# Fitting a minibinder to ExcA

The surface of ExcA covered by this minibinder is mostly helical, with hydrophobic side chains lying among lysines and arginines and a few strand and loop residues completing the site. ExcA comes from Enterobacteriaceae, and the 67-residue binder meets it mainly through its second and third helices. All structures and binding outcomes here are predictions from modeled complexes, not measurements.

Target sequence: IDSVLIWMLKKDFRSRKLYQVTASMKNSGFFEPHKDCEHYDLARRTYIGFDFSTGIIGVASLYATSSIKRERLFFEAETVESWESVGRELIINLRNTGLTTITITAPNINKAYRDMEIICRTHKNRDENYQHLKSKLTDAGWFINSNY

Starting binder: PSKETREAVRKFTEEFKGMNEHEQEDWIERKLDAGNLTTDEIMGLAIVIDRWLAIWGKQYDEEIRNQ

Structure prediction before any mutation:
Amino acid sequence: IDSVLIWMLKKDFRSRKLYQVTASMKNSGFFEPHKDCEHYDLARRTYIGFDFSTGIIGVASLYATSSIKRERLFFEAETVESWESVGRELIINLRNTGLTTITITAPNINKAYRDMEIICRTHKNRDENYQHLKSKLTDAGWFINSNY
Amino acid sequence: PSKETREAVRKFTEEFKGMNEHEQEDWIERKLDAGNLTTDEIMGLAIVIDRWLAIWGKQYDEEIRNQ
Repeated sequence: IDSVLIWMLKKDFRSRKLYQVTASMKNSGFFEPHKDCEHYDLARRTYIGFDFSTGIIGVASLYATSSIKRERLFFEAETVESWESVGRELIINLRNTGLTTITITAPNINKAYRDMEIICRTHKNRDENYQHLKSKLTDAGWFINSNY
Repeated sequence: PSKETREAVRKFTEEFKGMNEHEQEDWIERKLDAGNLTTDEIMGLAIVIDRWLAIWGKQYDEEIRNQ
């Protein structure tokens, strides 16, 4: 009985934390991915979302062994140098100064790979407030900028 | 909640006082993985987790709103 209660509490804690982080990423209106273009892995506590209108990619990684341990991070599709899938992992290489590599997991890895491919080829529509918001998120350490 | 559950809440709250959010999350994970909690401690931990999520959820919303 106690082991069942602990399992239920673990599942609840892990899912609520991830959803809370991703909800806050979307709360400002800056990042508004369609729900069909969001990919949650609750077991590994990772998330990737693709906002096709702005070309913004959002990731949340609470994965203890991840190359990044940031709760929320944004970057433009233009910052992506390359990506590949290995098993259920999507590995994303960024053309930023630090040459960051992001690893996330997705239950439907083929869909996540396809979403990445599409966002990198999609025309981006960015309004006049975009640069101001990008600058504020950069100052907070939540936005990775390209080195080009 | 029982007297014993309230006592567990006080104990756990004191144990994580002064920790940052990441340290508190790691502490919660360690408690859940330890497997040595009584039923009252499990109920107390659930209350502590609910409070913790409410605090940090509010802070995230404020940070995003101010950006």

Each round makes substitutions in the baseline, the best binder so far.

## Round 1: L37R+A46F+Q67W

Problem: Binder loop residue L37 grazes target D2, A46 in helix 3 rests on target L9, and terminal Q67 lies against target K136. Which way does binding move with L37R+A46F+Q67W?

Solution: Downward, in the prediction, so the starting design stays. No reliable pose emerges to explain why, though phenylalanine may be too large for alanine's space.

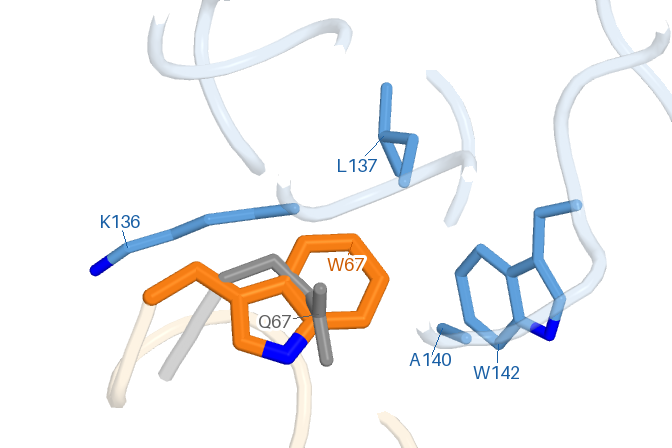
Q67W near target K136 and W142, with the old side chain gray, the new one orange and target residues blue. In every panel, a dashed line is a polar contact in that particular model; the text goes by what most predictions agree on, which may be fewer bonds.

## Round 2: I28L+I42V

Problem: Binder I28 in helix 2 touches target F13, while I42 in helix 3 meets target D2, L5 and I6. Does I28L+I42V lose or gain affinity?

Solution: It loses predicted affinity and is dropped. Its placement is uncertain, but at least one isoleucine's exact shape seems to matter.

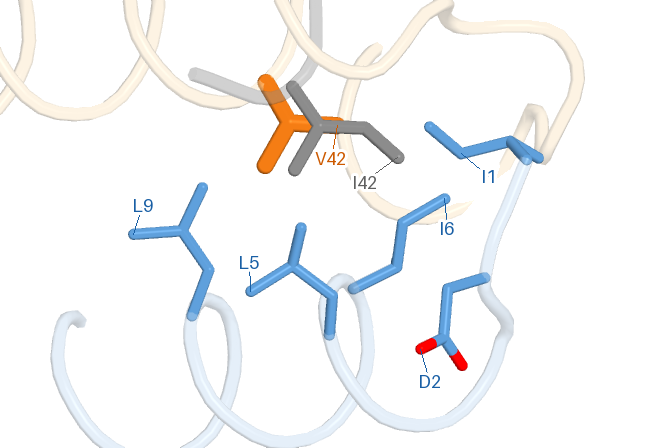
I42V beside target D2, L5 and I6.

## Round 3: E25Y

Problem: Binder E25 in helix 2 forms a salt bridge with target R45 but sits near the target's negatively charged E71. Would E25Y help or hurt?

Solution: It helps predicted binding greatly and becomes the baseline. Tyrosine lies against target F13, K17 and L62, and binder Y60 gains contact with target Q20. Added packing and relief from repulsion probably outweigh the lost salt bridge.

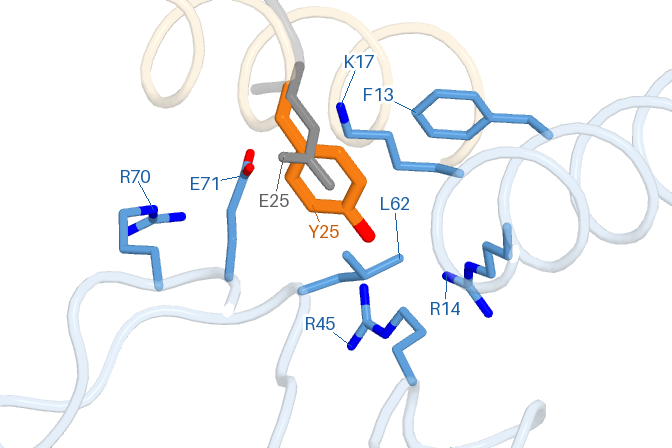
E25Y among target F13, K17, R45, L62 and E71.

## Round 4: I49L+D50L+L53F

Problem: In binder helix 3, I49 touches target L9 and F13, and D50 pairs with target R16. Binder L53 meets target R16 and K17, with a backbone hydrogen bond to Q20. Where does I49L+D50L+L53F take binding?

Solution: Far downward, as modeled, and the baseline stands. There is no trustworthy pose, but leucine cannot replace D50's salt bridge, which may contribute.

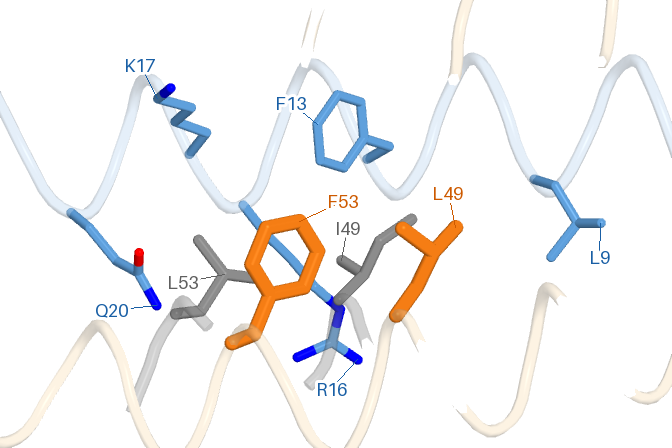
L53F and I49L with target L9, F13, R16, K17 and Q20.

## Round 5: I49Y+W56L+D61T

Problem: Along binder helix 3, I49 rests on target L9 and F13, W56 brushes target K17 and Q20, and D61 grazes target N27. Is affinity lost or gained with I49Y+W56L+D61T?

Solution: Much predicted affinity is lost, and the variant is set aside. It cannot be placed reliably. One possibility is that tyrosine is too bulky and polar for position 49.

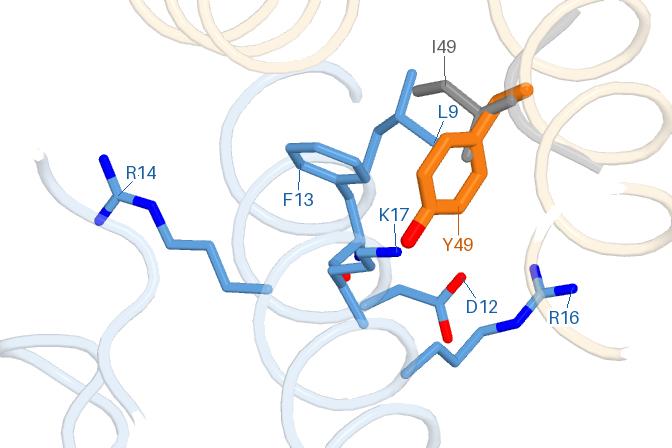
I49Y near target L9 and F13, with the variant laid onto the earlier design's pose.

## Round 6: I28M+L32W

Problem: In binder helix 2, I28 contacts target F13, and L32 covers target L9, K10 and F13. Does I28M+L32W help or hurt the interaction?

Solution: It hurts badly in the prediction, so the baseline holds. No dependable pose results, perhaps because the longer and bulkier side chains crowd a close fit.

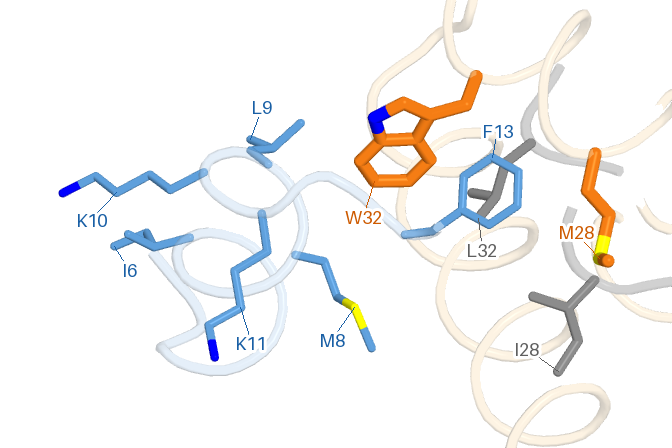
L32W and I28M beside target L9, K10 and F13.

## Round 7: I64R+Q67S

Problem: Near the binder's C-terminus, I64 touches target N27, S28 and W142, and Q67 has a backbone hydrogen bond with target K136. Which direction does binding take with I64R+Q67S?

Solution: Predicted binding stays about flat, and the baseline is kept. Binder R64 only skims target S24, as S67 does target K136, suggesting that the original contacts contribute modestly.

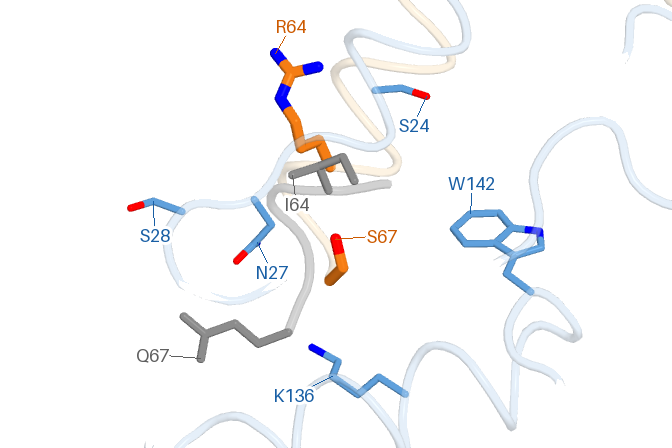
I64R and Q67S near target S24, K136 and W142.

## Round 8: I28V

Problem: Binder I28 sits against target F13, and valine is one carbon smaller. Does I28V gain or lose affinity?

Solution: It loses heavily in the model and is discarded. Valine still reaches target F13, and binder W56 gains contact with target K17, so the contacts alone do not explain the drop. The missing carbon may loosen the packing.

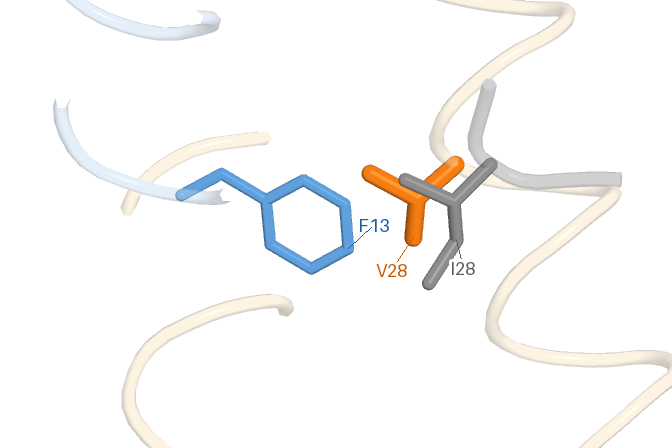
I28V next to target F13.

## Round 9: N66K

Problem: Binder N66, at the end of helix 3, scarcely reaches target K136. Would N66K help or hurt?

Solution: Neither, really: predicted binding is similar, and the baseline remains. The lysine makes no lasting target contact, so this position is probably peripheral.

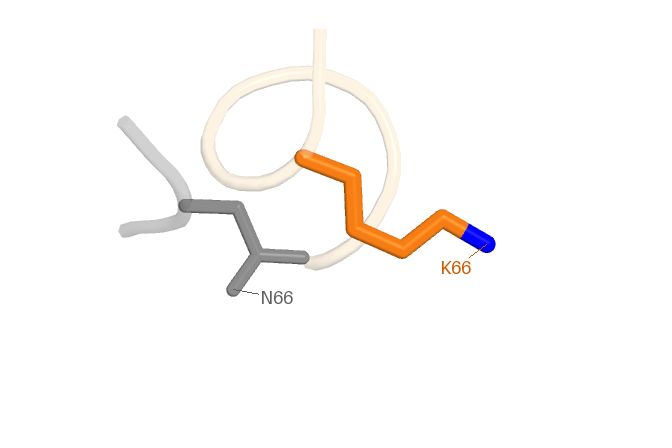
N66K, with no target residue close enough to draw.

## Round 10: L45Y+I49V

Problem: Binder L45 and I49 in helix 3 both touch target L9, and I49 also meets target F13. How does binding shift with L45Y+I49V?

Solution: Sharply downward, by prediction, so neither is kept. Binder Y45 has no steady partner, and V49 retains only target F13. Binder E21, T39 and I42 also lose contacts with target K17, D2 and I6, respectively. Poorer coverage of target L9 may unsettle the wider interface.

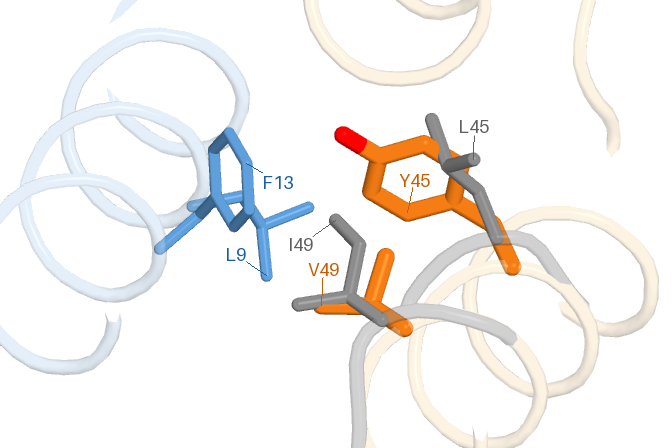
I49V and L45Y beside target L9 and F13.

## Round 11: H22D+Y25E+I64F

Problem: Binder H22 in helix 2 has no steady target contact, Y25 touches target F13, K17 and L62, and I64 meets target N27, S28 and W142. Does H22D+Y25E+I64F lose or gain affinity against the baseline?

Solution: It loses a great deal of computed affinity and is dropped. Binder D22 stays unengaged, E25 pairs with target K17, and F64 contacts target S28, L137 and W142. Binder Y60 loses its links to target K17, Q20 and E71. Undoing round 3 is a plausible cause, though it is not isolated here.

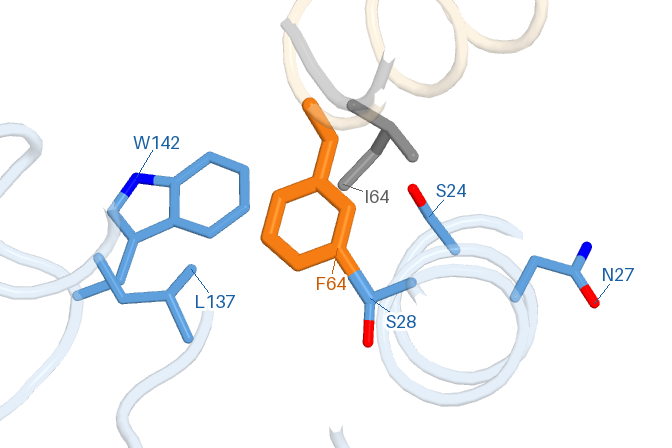
I64F among target S28, L137 and W142.

## Round 12: F16T+Y25D+D26E

Problem: Binder Y25 rests on target F13, K17 and L62, while binder F16 in helix 1 and D26 in helix 2 lack stable target contacts. Will F16T+Y25D+D26E help or hurt?

Solution: It helps, according to the model, and all three enter the baseline. Binder D25 forms salt bridges with target K17 and R45, while binder T16 and E26 remain unengaged. Binder W56 takes over from W52 against target F13 and K17, and binder L32 reaches target I6. Aspartate, shorter than glutamate, may better reach the positive charges while avoiding target E71, but no single substitution can be credited.

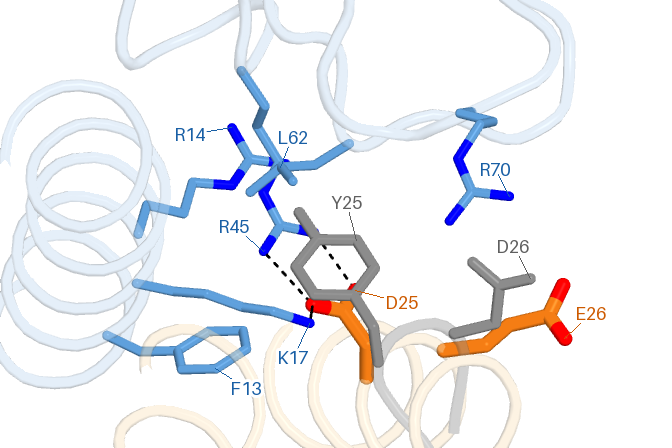
Y25D and D26E near target F13, K17 and R45.

## Round 13: L32F+I49M+D50N

Problem: Binder L32 covers target I6, L9 and K10, binder I49 touches target L9 and F13, and binder D50 pairs with target R16. Which way does L32F+I49M+D50N send binding?

Solution: Steeply downward in the prediction, leaving the baseline unchanged. Binder F32 and M49 keep the same partners, but N50 offers target R16 only a hydrogen bond. Binder E29 loses target F13, while binder E63 gains a hydrogen bond to target W142. The lost charge pairing or altered packing could be responsible.

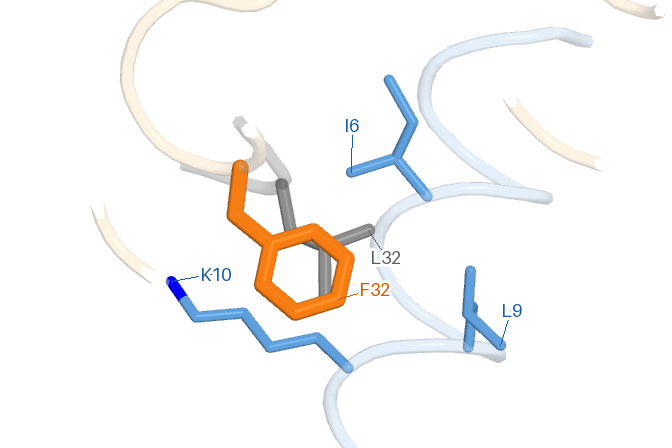
L32F beside target I6, L9 and K10.

## Round 14: E29K+Y60F+I64L

Problem: Binder E29 in helix 2 touches target F13 and forms salt bridges with target R14 and R45. In binder helix 3, Y60 meets target Q20, V21 and R72, while I64 meets target S24, S28 and W142. Does affinity rise or fall with E29K+Y60F+I64L?

Solution: Predicted affinity falls sharply, and the baseline stays. No convincing pose emerges, but placing lysine beside two arginines is a likely source of repulsion.

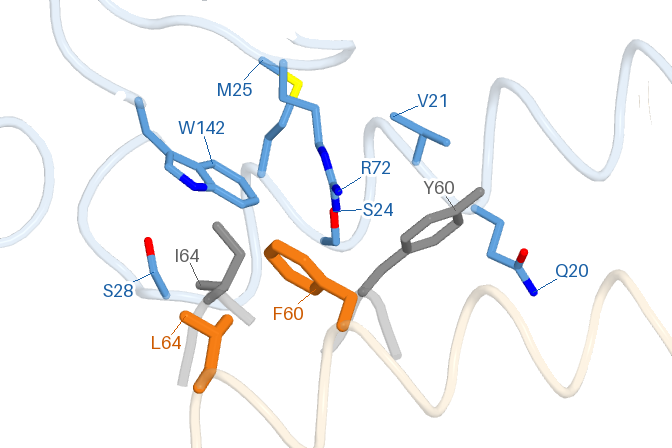
Y60F and I64L near target Q20, R72 and W142, with the variant laid onto the earlier design's pose.

## Round 15: D25P+G35N

Problem: Binder D25 pairs with target K17 and R45, and binder loop residue G35 grazes target I6. Would D25P+G35N help or hurt?

Solution: It hurts modeled binding severely and is not kept. Proline only brushes target F13 and K17, and asparagine still just grazes target I6. Binder Y60 gains contacts, but binder E21 loses its salt bridge to target K17. Lost charge pairs probably matter, and proline may also distort helix 2.

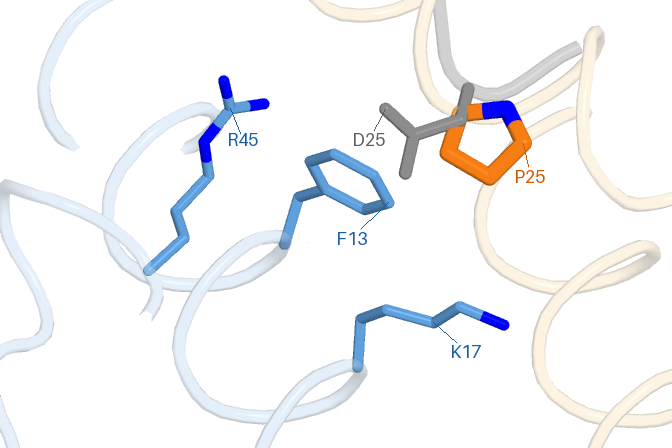
D25P with target F13, K17 and R45.

## Round 16: F12M+H22D

Problem: Binder F12 in helix 1 has no lasting target contact, and H22 only skims target A64. Where does binding go with F12M+H22D?

Solution: Upward, as predicted, and both join the baseline. Binder D22 lies against target R70, while binder M12 remains unengaged. Binder Y60 and E63 gain contacts with target W142, and binder D61 hydrogen-bonds to target S24. An acid beside an arginine is a plausible benefit, though F12M could act through the fold, and H22D was also part of round 11's losing combination.

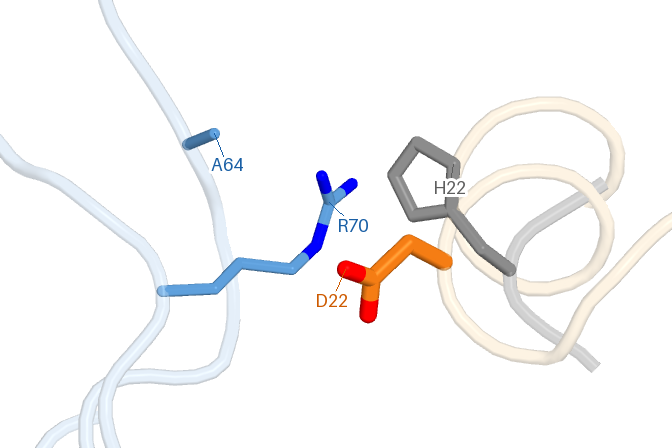
H22D near target A64 and R70.

## What ExcA wants from a binder

The best design overall is: PSKETREAVRKMTEETKGMNEDEQDEWIERKLDAGNLTTDEIMGLAIVIDRWLAIWGKQYDEEIRNQ

It carries F12M+F16T+H22D+E25D+D26E, has a confidently modeled interface, and is predicted to bind far better than the start.

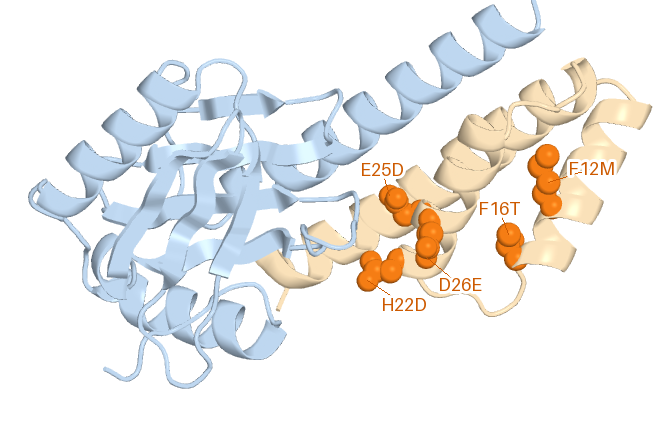
The final complex, with the target pale blue, the binder pale orange and side chains that differ from the start as orange spheres.

The predictions favor a closely fitted aliphatic core, with binder I28, L32, I42, L45, A46 and I49 covering target L5, I6, L9 and F13. Every variant that altered this core fared worse, although only I28V was tested alone. Binder L53, W56 and Y60 extend the packing along the target helix.

Around the core, the predictions favor acidic side chains facing positive ones. Binder E21, D22, D25, E29, D33 and D50 together meet target K10, R14, R16, K17, R45, R70 and R72. At binder position 25, tyrosine beats glutamate, and aspartate does better still alongside its two companion substitutions.

The binder's C-terminal end tolerates some change, with no predicted gain. The models argue against enlarging or trimming core side chains and, less directly, against proline at position 25 or removing the negative charge at positions 29 and 50.